The surface this nanobody covers is built from helices, short stretches of strand and an exposed loop, and it mixes hydrophobic side chains with charged ones. It belongs to a PTS EIIA type-2 domain-containing protein from Trichococcus flocculiformis. All structures and binding changes described here are computational predictions, not observations.

Target sequence: MDTEVPVIKIDRLVSPDDLAQKIYAVEKDQYNIKYLTNENISYHLVNLKGQMGYFDYVEEIMSYLSRRYRLSEDILDRFVEKEERHTMIYENKVAFPHLTDPNINKLVFVLGNITMANRNDAFSLMLFLVTPEQISEQQERILMQVYDFVFKVINDTSLIDDLKKVDDVQGLIEMLEKRGTK

Starting nanobody: QVQLVESGGGLVQAGGSLRLSCAASRRISDHFAVAWFRQAPGKEREFVAKIIWDLGVTTYGDSVKGRFTISRDNAEYLVYLQMDSLKPEDTAVYYCAANVNIRFGRGPEDFDYWGQGTQVTVSS

Folding the sequences together gives this model.
């Protein structure tokens, strides 16, 4: 379990919307923030390299998340079982793997960009979601925004293209807030 | 159309337990939510608990959190409400509700289908 998180000092309180932008960042890639979190949700940007299978990309995201969360040992098995009952790849070539985990206490939302995707791939974008098994009313409102956003993206190829250009988690959050509140 | 049938209501002493069941008439395998509401005489319908079927995630009203548990049986299209540590103020008609297009609100207006209700009476 990773118990140490870099802390960015916040000198004053700002509006609720600004607070989401000042959650502690723990990873930077030059001028881009790849990870932001607060008590209710964490947002992640992950570049998925290589030509891999769907299950391999999911496993890579779960490996990335395991550096920050103690995900249950059976999470990959539970994903495979759920996927086999009903695929979580949608017709506009977006994968939306989503499931619960008993060992997390906040929503975890990952934008996975498949940097080497070609036209024959089943998908080029992954929106990965893990939730606690039980959520608060505030987490439920955020989950609503996430689901509204995801299904707008699935149904709109221009939003898919916009997401593939996102290089900063704040850009992801801004897109989610604008489209998740309709 | 989805048809919902509740069962399991009855009379119970304070501190006791009951389990309510809700049977749905068809598959609920996509973005579908099932909730329990309750209504005491002279009061508005109150949100109790909800399960988002696809994800399996649950959420609860403040007055029942920690005492009630909503769960599901995917194979049988059943939703349960396990009610523990019952109090006289839990006395109400309990309703099962569902929507077939996911909506994340907790109001009655967010649900398309409703059961007939089952009476739960908690004596002191």
């Amino acid at each position: 379990m990773d118990t140490e998180v870099p802390v960015i000092k916040i000198d004053r309180l700002v509006s609720p919307d600004d607070l989401a932008q000042k959650i502690y960042a723990v990873e930077k890639d030059q001028y881009n923030i790849k990870y932001l979190t607060n008590e209710n949700i964490s947002y992640h940007l992950v570049n998925l390299k290589g030509q891999m299978g769907y299950f391999d990309y999911v496993e890579e995201i779960m490996s990335y998340l395991s550096r920050r969360y103690r995900l249950s040992e059976d999470i990959l098995d539970r994903f495979v079982e759920k996927e086999e009952r009903h695929t979580m790849i949608y017709e506009n070539k977006v994968a939306f793997p989503h499931l619960t985990d008993p060992n997390i206490n906040k929503l975890v939302f990952v934008l996975g960009n498949i940097t080497m995707a070609n036209r024959n791939d089943a998908f080029s974008l992954m929106l990965f979601l893990v939730t606690p098994e039980q959520i608060s009313e505030q987490q439920e409102r955020i989950l609503m925004q996430v689901y509204d956003f995801v299904f707008k993206v699935i149904n709109d190829t221009s939003l898919i293209d916009d997401l593939k250009k996102v290089d900063d988690v704040q850009g992801l959050i801004e897109m989610l807030e604008k489209r998740g509140t309709k | 159309q989805v048809q919902l049938v509740e069962s399991g209501g009855g009379l119970v002493q304070a501190g006791g337990s009951l389990r309510l069941s809700c049977a749905a008439s068809r598959r609920i395998s996509d973005h579908f939510a099932v909730a329990w509401f309750r209504q005491a005489p002279g009061k508005e319908r109150e949100f109790v608990a909800k399960i988002i079927w696809d994800l399996g995630v649950t959420t609860y009203g403040d007055s029942v959190k920690g005492r009630f548990t909503i769960s599901r049986d995917n194979a049988e299209y059943l939703v349960y409400l396990q009610m523990d540590s019952l109090k006289p103020e839990d006395t109400a008609v309990y309703y099962c509700a569902a929507n077939v297009n996911i909506r994340f609100g907790r109001g009655p207006e967010d649900f398309d289908y409703w059961g007939q209700g089952t009476q739960v009476t908690v004596s002191s």

Numbering runs sequentially along each chain, without an antibody numbering scheme. The starting binder meets the target mainly through CDR2 and CDR3, reaching K82, the strand at H98, the loop from E133 to I135, and the helical face from E137 to F151. Every replacement is in the binder, and each mutant is compared with the template, the best design up to that point.

## Mutant 1

D54->W/T59->Y/I102->W is likely to be strongly detrimental to binding, relative to the starting template. In CDR2, D54 forms a salt bridge with target K82 and a hydrogen bond with H98, while T59 hydrogen-bonds to target E140 and the I135 backbone. In CDR3, I102 rests on target Y147. The mutant cannot be placed reliably, perhaps because three bulky rings crowd the interface and one removes a paired charge.

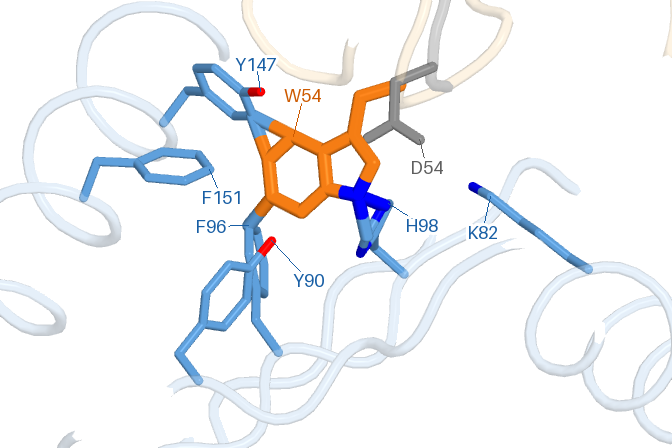
D54->W near target K82, H98 and Y147, with the old side chain gray, the new one orange and target residues blue. These views use one predicted model apiece and draw its polar contacts as dashes; only those that persist from model to model count as bonds in the text.

## Mutant 2

With H31->F/V34->M/L55->F/I102->L, the binder is predicted to bind less readily. In CDR1, position 31 loses its contact with target F151, and 34 stays off the interface. L55 nestles among target H98, L99, T131, L143 and Y147; phenylalanine trades L99 and T131 for F96 and L129. L102 keeps target Y147 and adds F151, and binder D54 gains a hydrogen bond to Y147. These gains evidently do not compensate, though no single replacement can be blamed.

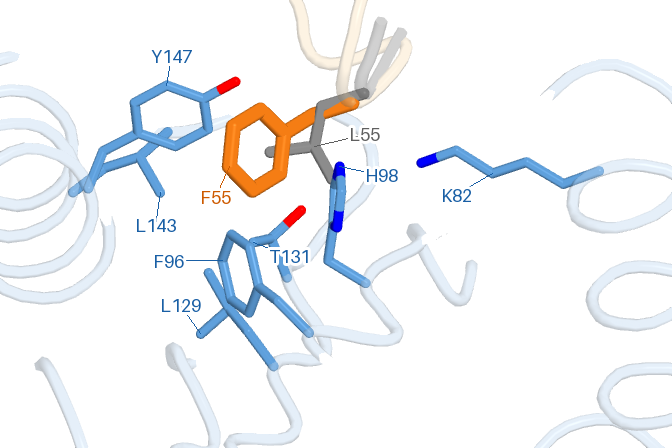
L55->F among target F96, H98, L129, L143 and Y147.

## Mutant 3

The binder with D30->I/L55->A/T59->N/F104->H is expected to underperform the template badly, and has no dependable pose. D30 only grazes target H86, but L55 and the CDR3 residue F104 both cover target L143 and Y147. Shrinking one and making the other polar plausibly weakens this hydrophobic center, while asparagine may disturb the hydrogen bonds at 59.

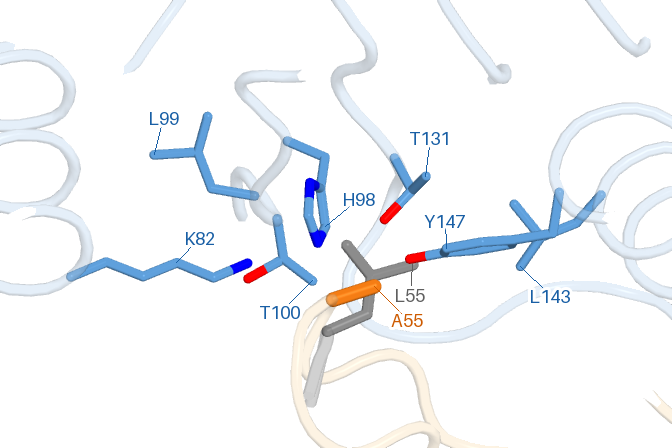
L55->A with target H98, L99, T131, L143 and Y147.

## Mutant 4

F32->S/I52->Y/W53->V/I102->P is predicted to be favorable, and becomes the template. I52 only brushes target L143, whereas Y52 lies against target E140 and hydrogen-bonds to it. Positions 32 and 53 have no steady contact before or after, P102 gives up target Y147, and binder D54 loses its packing against H98. The tyrosine hydroxyl is an attractive explanation, but four simultaneous replacements leave the credit unassigned.

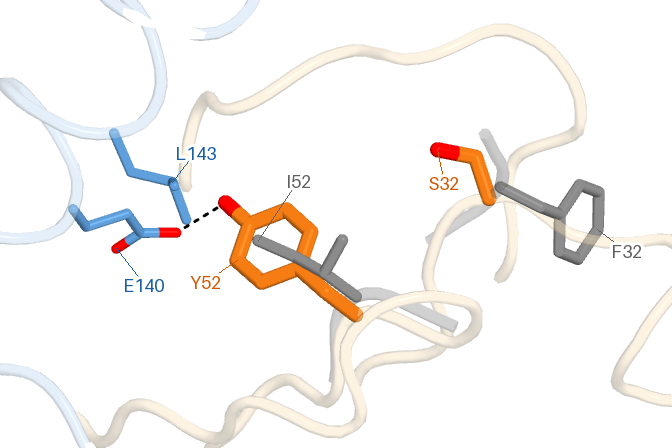
I52->Y and F32->S, shown with target E140 and L143.

## Mutant 5

Y52->R/G56->V/T58->I/F104->R is likely to be very harmful to binding. No trustworthy pose emerges. In the template, Y52 bonds to target E140, G56 skims T100 and E133, and T58 pairs its backbone with target E133 and I135. F104 sits on target L143, M144 and Y147, a nonpolar surface that probably suits charged arginine poorly.

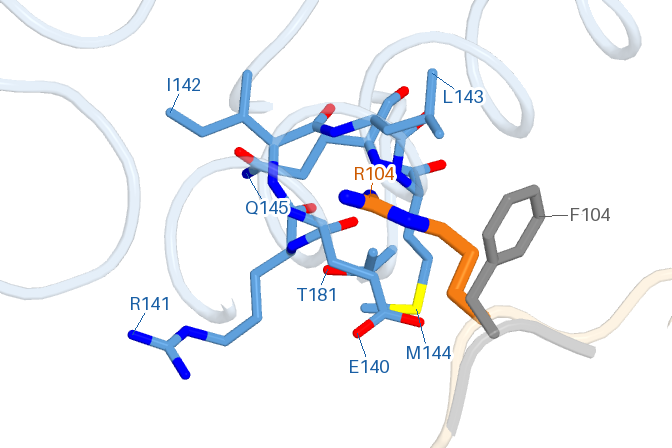
F104->R, laid onto the earlier design's pose, near target E140, L143 and M144.

## Mutant 6

Carrying K50->R/D54->E/L55->G/T58->S, the binder is expected to bind much less readily, and its placement is uncertain. Three replacements are conservative: they keep the charges facing target E140 and K82, and the hydroxyl near the E133 backbone. Glycine at 55 removes a whole hydrophobic side chain and loosens the loop, making it the natural suspect.

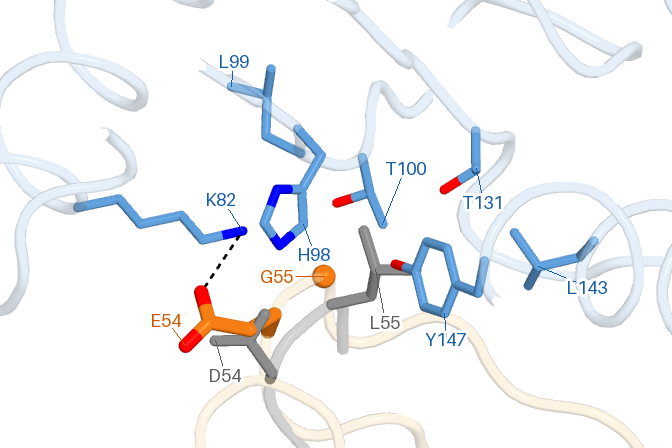
L55->G and D54->E with target K82, H98, L143 and Y147.

## Mutant 7

The binder with S32->I/L55->F/V57->T is predicted to fall far short of the template. Position 32 remains off the interface. F55 again loses target L99 and reaches L129, while T57 keeps valine's contact with target I135 and adds hydrogen bonds to the P132 and E133 backbone. Binder D54 bonds to target Y147 and binder E76 pairs with target R85, but F104 loses target L143. The larger ring at 55 may unsettle the hydrophobic fit more than the new polar contacts repay.

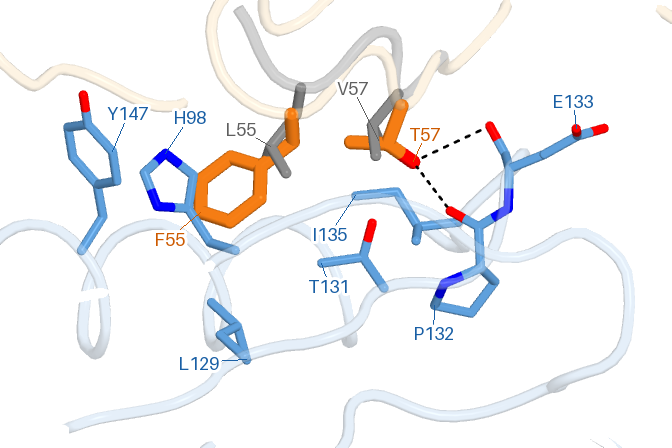
L55->F and V57->T with target H98, L129, P132, E133 and I135.

## Mutant 8

For H31->F, the predicted effect is favorable, and this mutant becomes the template. In this background, neither histidine nor phenylalanine at this CDR1 position touches the target steadily, so the contacts do not explain the gain. The same replacement appeared in mutant 2, a reminder that a group's outcome says little about each member.

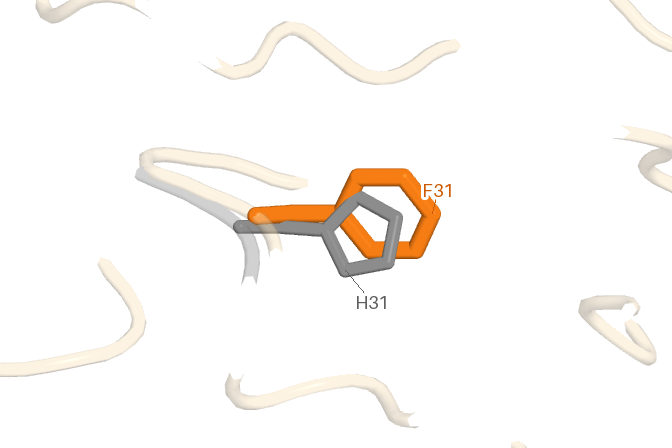
H31->F, with no target residue close enough to be drawn.

## Mutant 9

S32->A/A33->Y/Y52->W/V57->T is likely to be highly detrimental relative to the template. Positions 32 and 33 make no lasting contact. W52 abandons tyrosine's hydrogen bond to target E140 and lies against L143, M144 and Y147. T57 bonds to the target P132 and E133 backbone but loses valine's contact with I135, and binder L55 picks up target T131. Extra hydrophobic contact may be a poor exchange for the E140 bond.

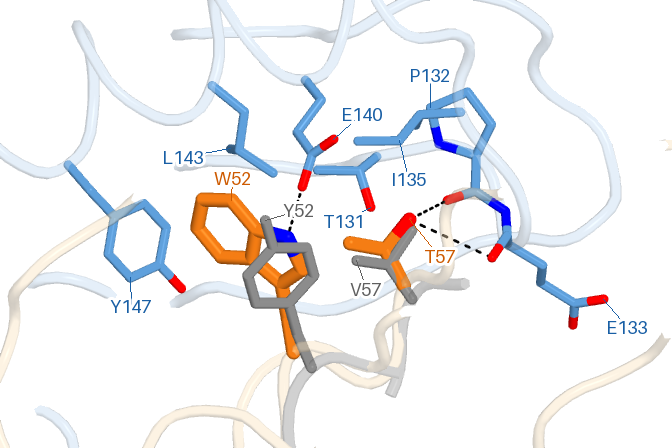
V57->T and Y52->W with target P132, E133, I135, E140 and L143.

## Mutant 10

With Y52->F/L55->T/F104->A/R106->Q, the binder is modelled as binding far less readily, with no reliable pose. The replacements remove the hydroxyl that bonds to target E140, shrink both side chains covering target L143 and Y147, and neutralize R106, the CDR3 partner of target E137 and E140. Any of these losses could matter.

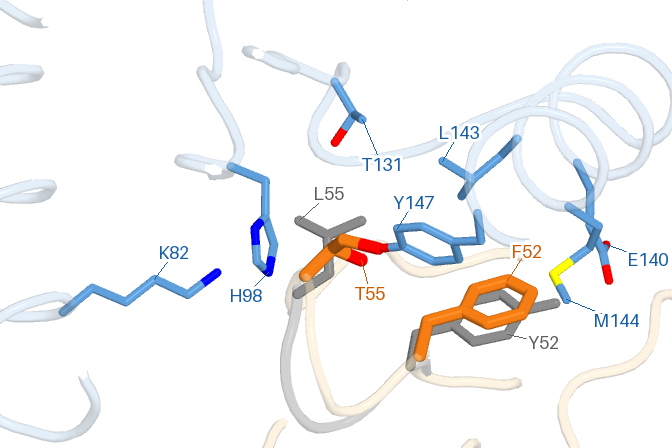
L55->T and Y52->F with target H98, E140, L143 and Y147.

## Mutant 11

The binder with Y52->G/D54->E/L55->Y/T58->S is expected to trail the template by a wide margin, and does not settle into a credible pose. Positions 54 and 58 keep their chemistry. Glycine, however, removes the side chain facing target E140, and tyrosine puts a larger, more polar group where leucine fits against target H98, L99, L143 and Y147.

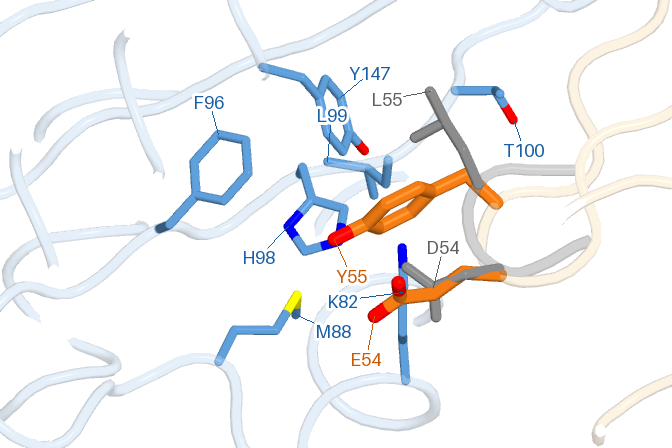
L55->Y and D54->E, laid onto the earlier design's pose, near target K82, F96, H98 and Y147.

## Mutant 12

T59->M is predicted to be unfavorable. Threonine touches target I135 and hydrogen-bonds to its backbone. Methionine keeps the touch and reaches target E140, but loses the bond, and binder R106 loses its salt bridge with target E137. This single replacement suggests that a short hydroxyl-bearing side chain serves better here than a long nonpolar one.

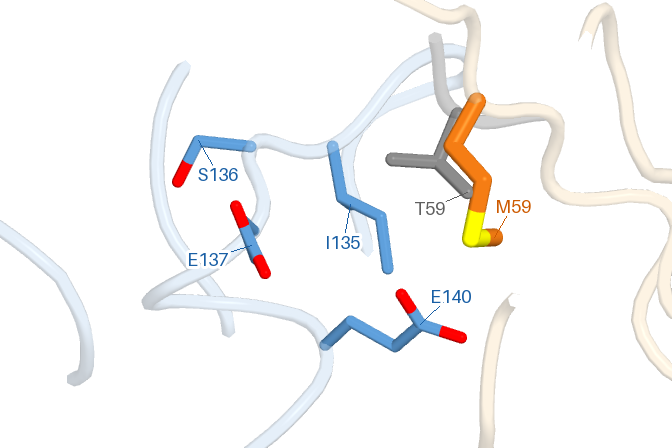
T59->M beside target I135, E137 and E140.

## Mutant 13

Y52->F/D54->N/R106->K is likely to impair binding severely, and the model finds no convincing pose. Each replacement looks mild, yet each alters a polar contact. F52 cannot hydrogen-bond to target E140, N54 has no charge for target K82, and lysine lacks the broad guanidinium group with which R106 engages target E137 and E140.

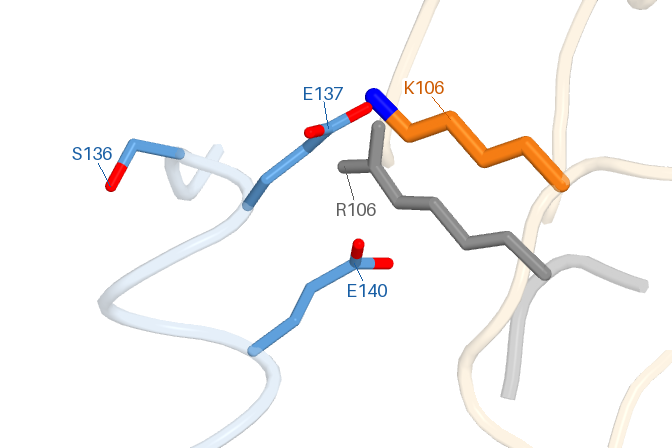
R106->K near target S136, E137 and E140.

## Mutant 14

Given Y52->W/D54->L/G56->L/F104->Q, the binder is predicted to bind much less readily, with its position unresolved. L54 cannot pair with target K82, and Q104 brings a polar amide to target L143, M144 and Y147, so chemistry is probably mismatched at both sites. The tyrosine hydroxyl at 52 also goes, and 56 gains bulk near target T100 and E133.

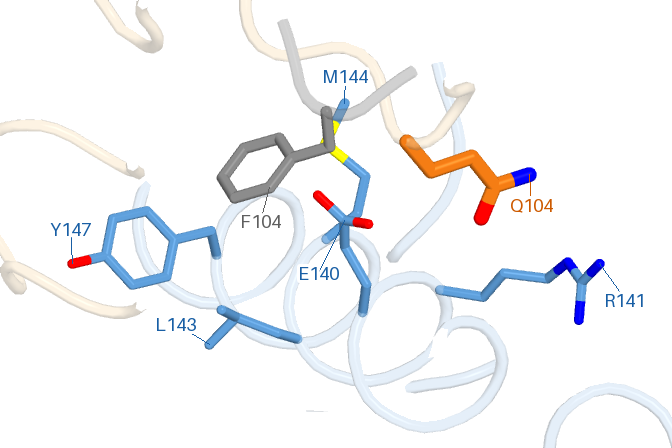
F104->Q with target E140, L143, M144 and Y147.

## Mutant 15

The binder with D54->E/T58->L/P102->V is predicted to outbind the template, and takes its place. E54 keeps the salt bridge to target K82 and the hydrogen bond to H98, and adds a backbone hydrogen bond with K82 and packing against H98. L58 loses threonine's extra bond to target E133 but preserves the backbone pairing with E133 and I135. Position 102 stays out of contact, and binder framework residue D62 comes near the like-charged target E137. Glutamate's longer reach may help, although it is not tested alone.

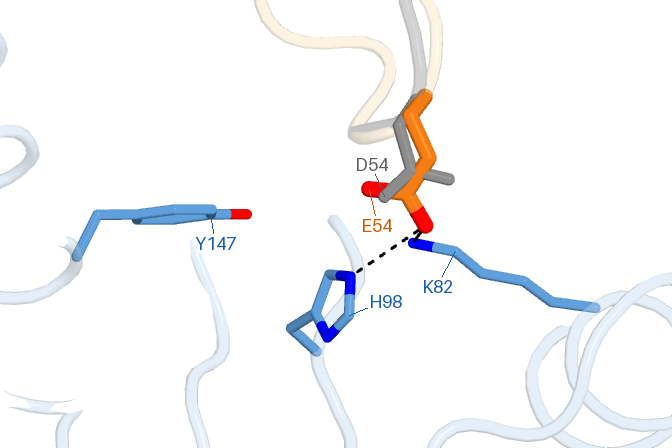
D54->E with target K82, H98 and Y147.

## Mutant 16

L55->S is computed to be strongly unfavorable. Leucine's contacts with target H98, L99, L143 and Y147 vanish, leaving serine only a glancing touch on T100. Neighboring binder E54 also loses its hydrogen bond and packing with target H98. Leucine therefore seems both to fill a hydrophobic site and to steady the loop around it.

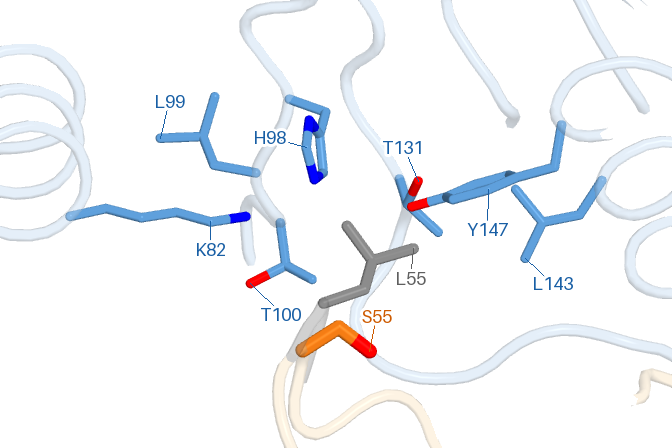
L55->S with target H98, L99, T100, L143 and Y147.

## Mutant 17

L58->S is likely to be about neutral for binding, so the template stays. Serine keeps the backbone pairing with target E133 and I135 and adds a hydrogen bond to the E133 backbone, while binder D62 is no longer close to target E137. That two such different side chains fare alike suggests the main chain does the work here.

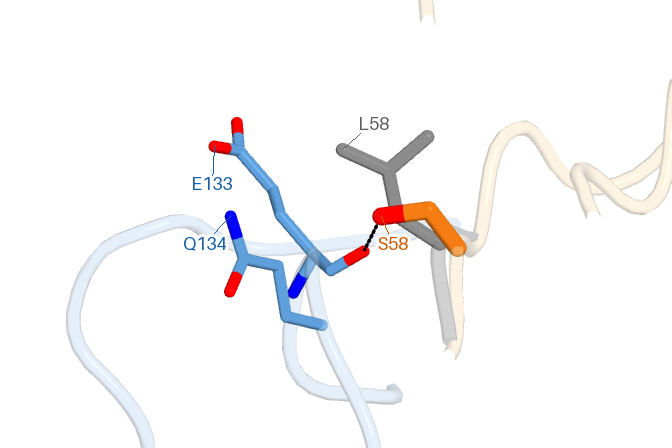
L58->S beside target E133 and Q134.

## The resulting design

Mutant 15 is the best overall, with a confidently modelled interface and predicted binding far better than the start. Relative to the starting nanobody, it carries H31->F/F32->S/I52->Y/W53->V/D54->E/T58->L/I102->V.

Final sequence: QVQLVESGGGLVQAGGSLRLSCAASRRISDFSAVAWFRQAPGKEREFVAKIYVELGVLTYGDSVKGRFTISRDNAEYLVYLQMDSLKPEDTAVYYCAANVNVRFGRGPEDFDYWGQGTQVTVSS

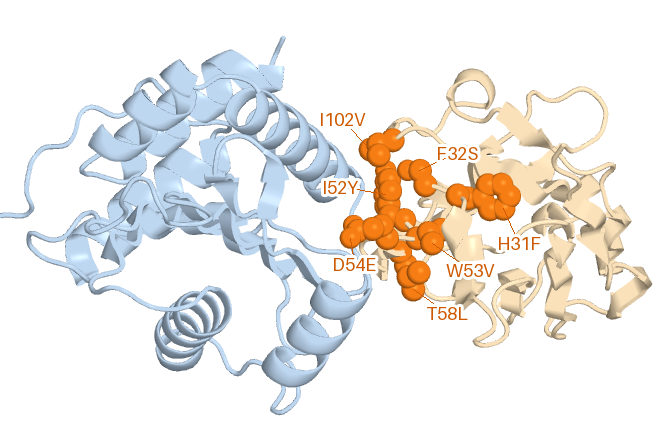
The final complex, with the target pale blue, the binder pale orange and side chains that differ from the start as orange spheres.

## What this target wants

The predictions favor a hydrophobic center bordered by matched charges. Binder L55 and F104 cover target L143 and Y147, with L55 also reaching H98 and L99, and F104 reaching M144. Leucine at 55 is the best-supported requirement: every mutant with a smaller, polar or aromatic residue there fares worse. The case for a hydrophobic ring at 104 rests on combined replacements.

At the border, the favored binder has an acidic residue at 54 for target K82 and H98, and K50, Y52 and R106 around target E140, with R106 also pairing with E137. Along the target loop, it has V57 against I135, backbone pairing at 58, where leucine and serine serve alike, and the hydroxyl of T59. Phenylalanine at 31 is favored for reasons the contacts do not reveal.

The predictions argue against shrinking or enlarging L55, putting a long nonpolar side chain at 59 and, less certainly, making 104 polar or stripping the polar groups from 52, 54 and 106. Added contacts elsewhere do not reliably make up for disturbing these positions.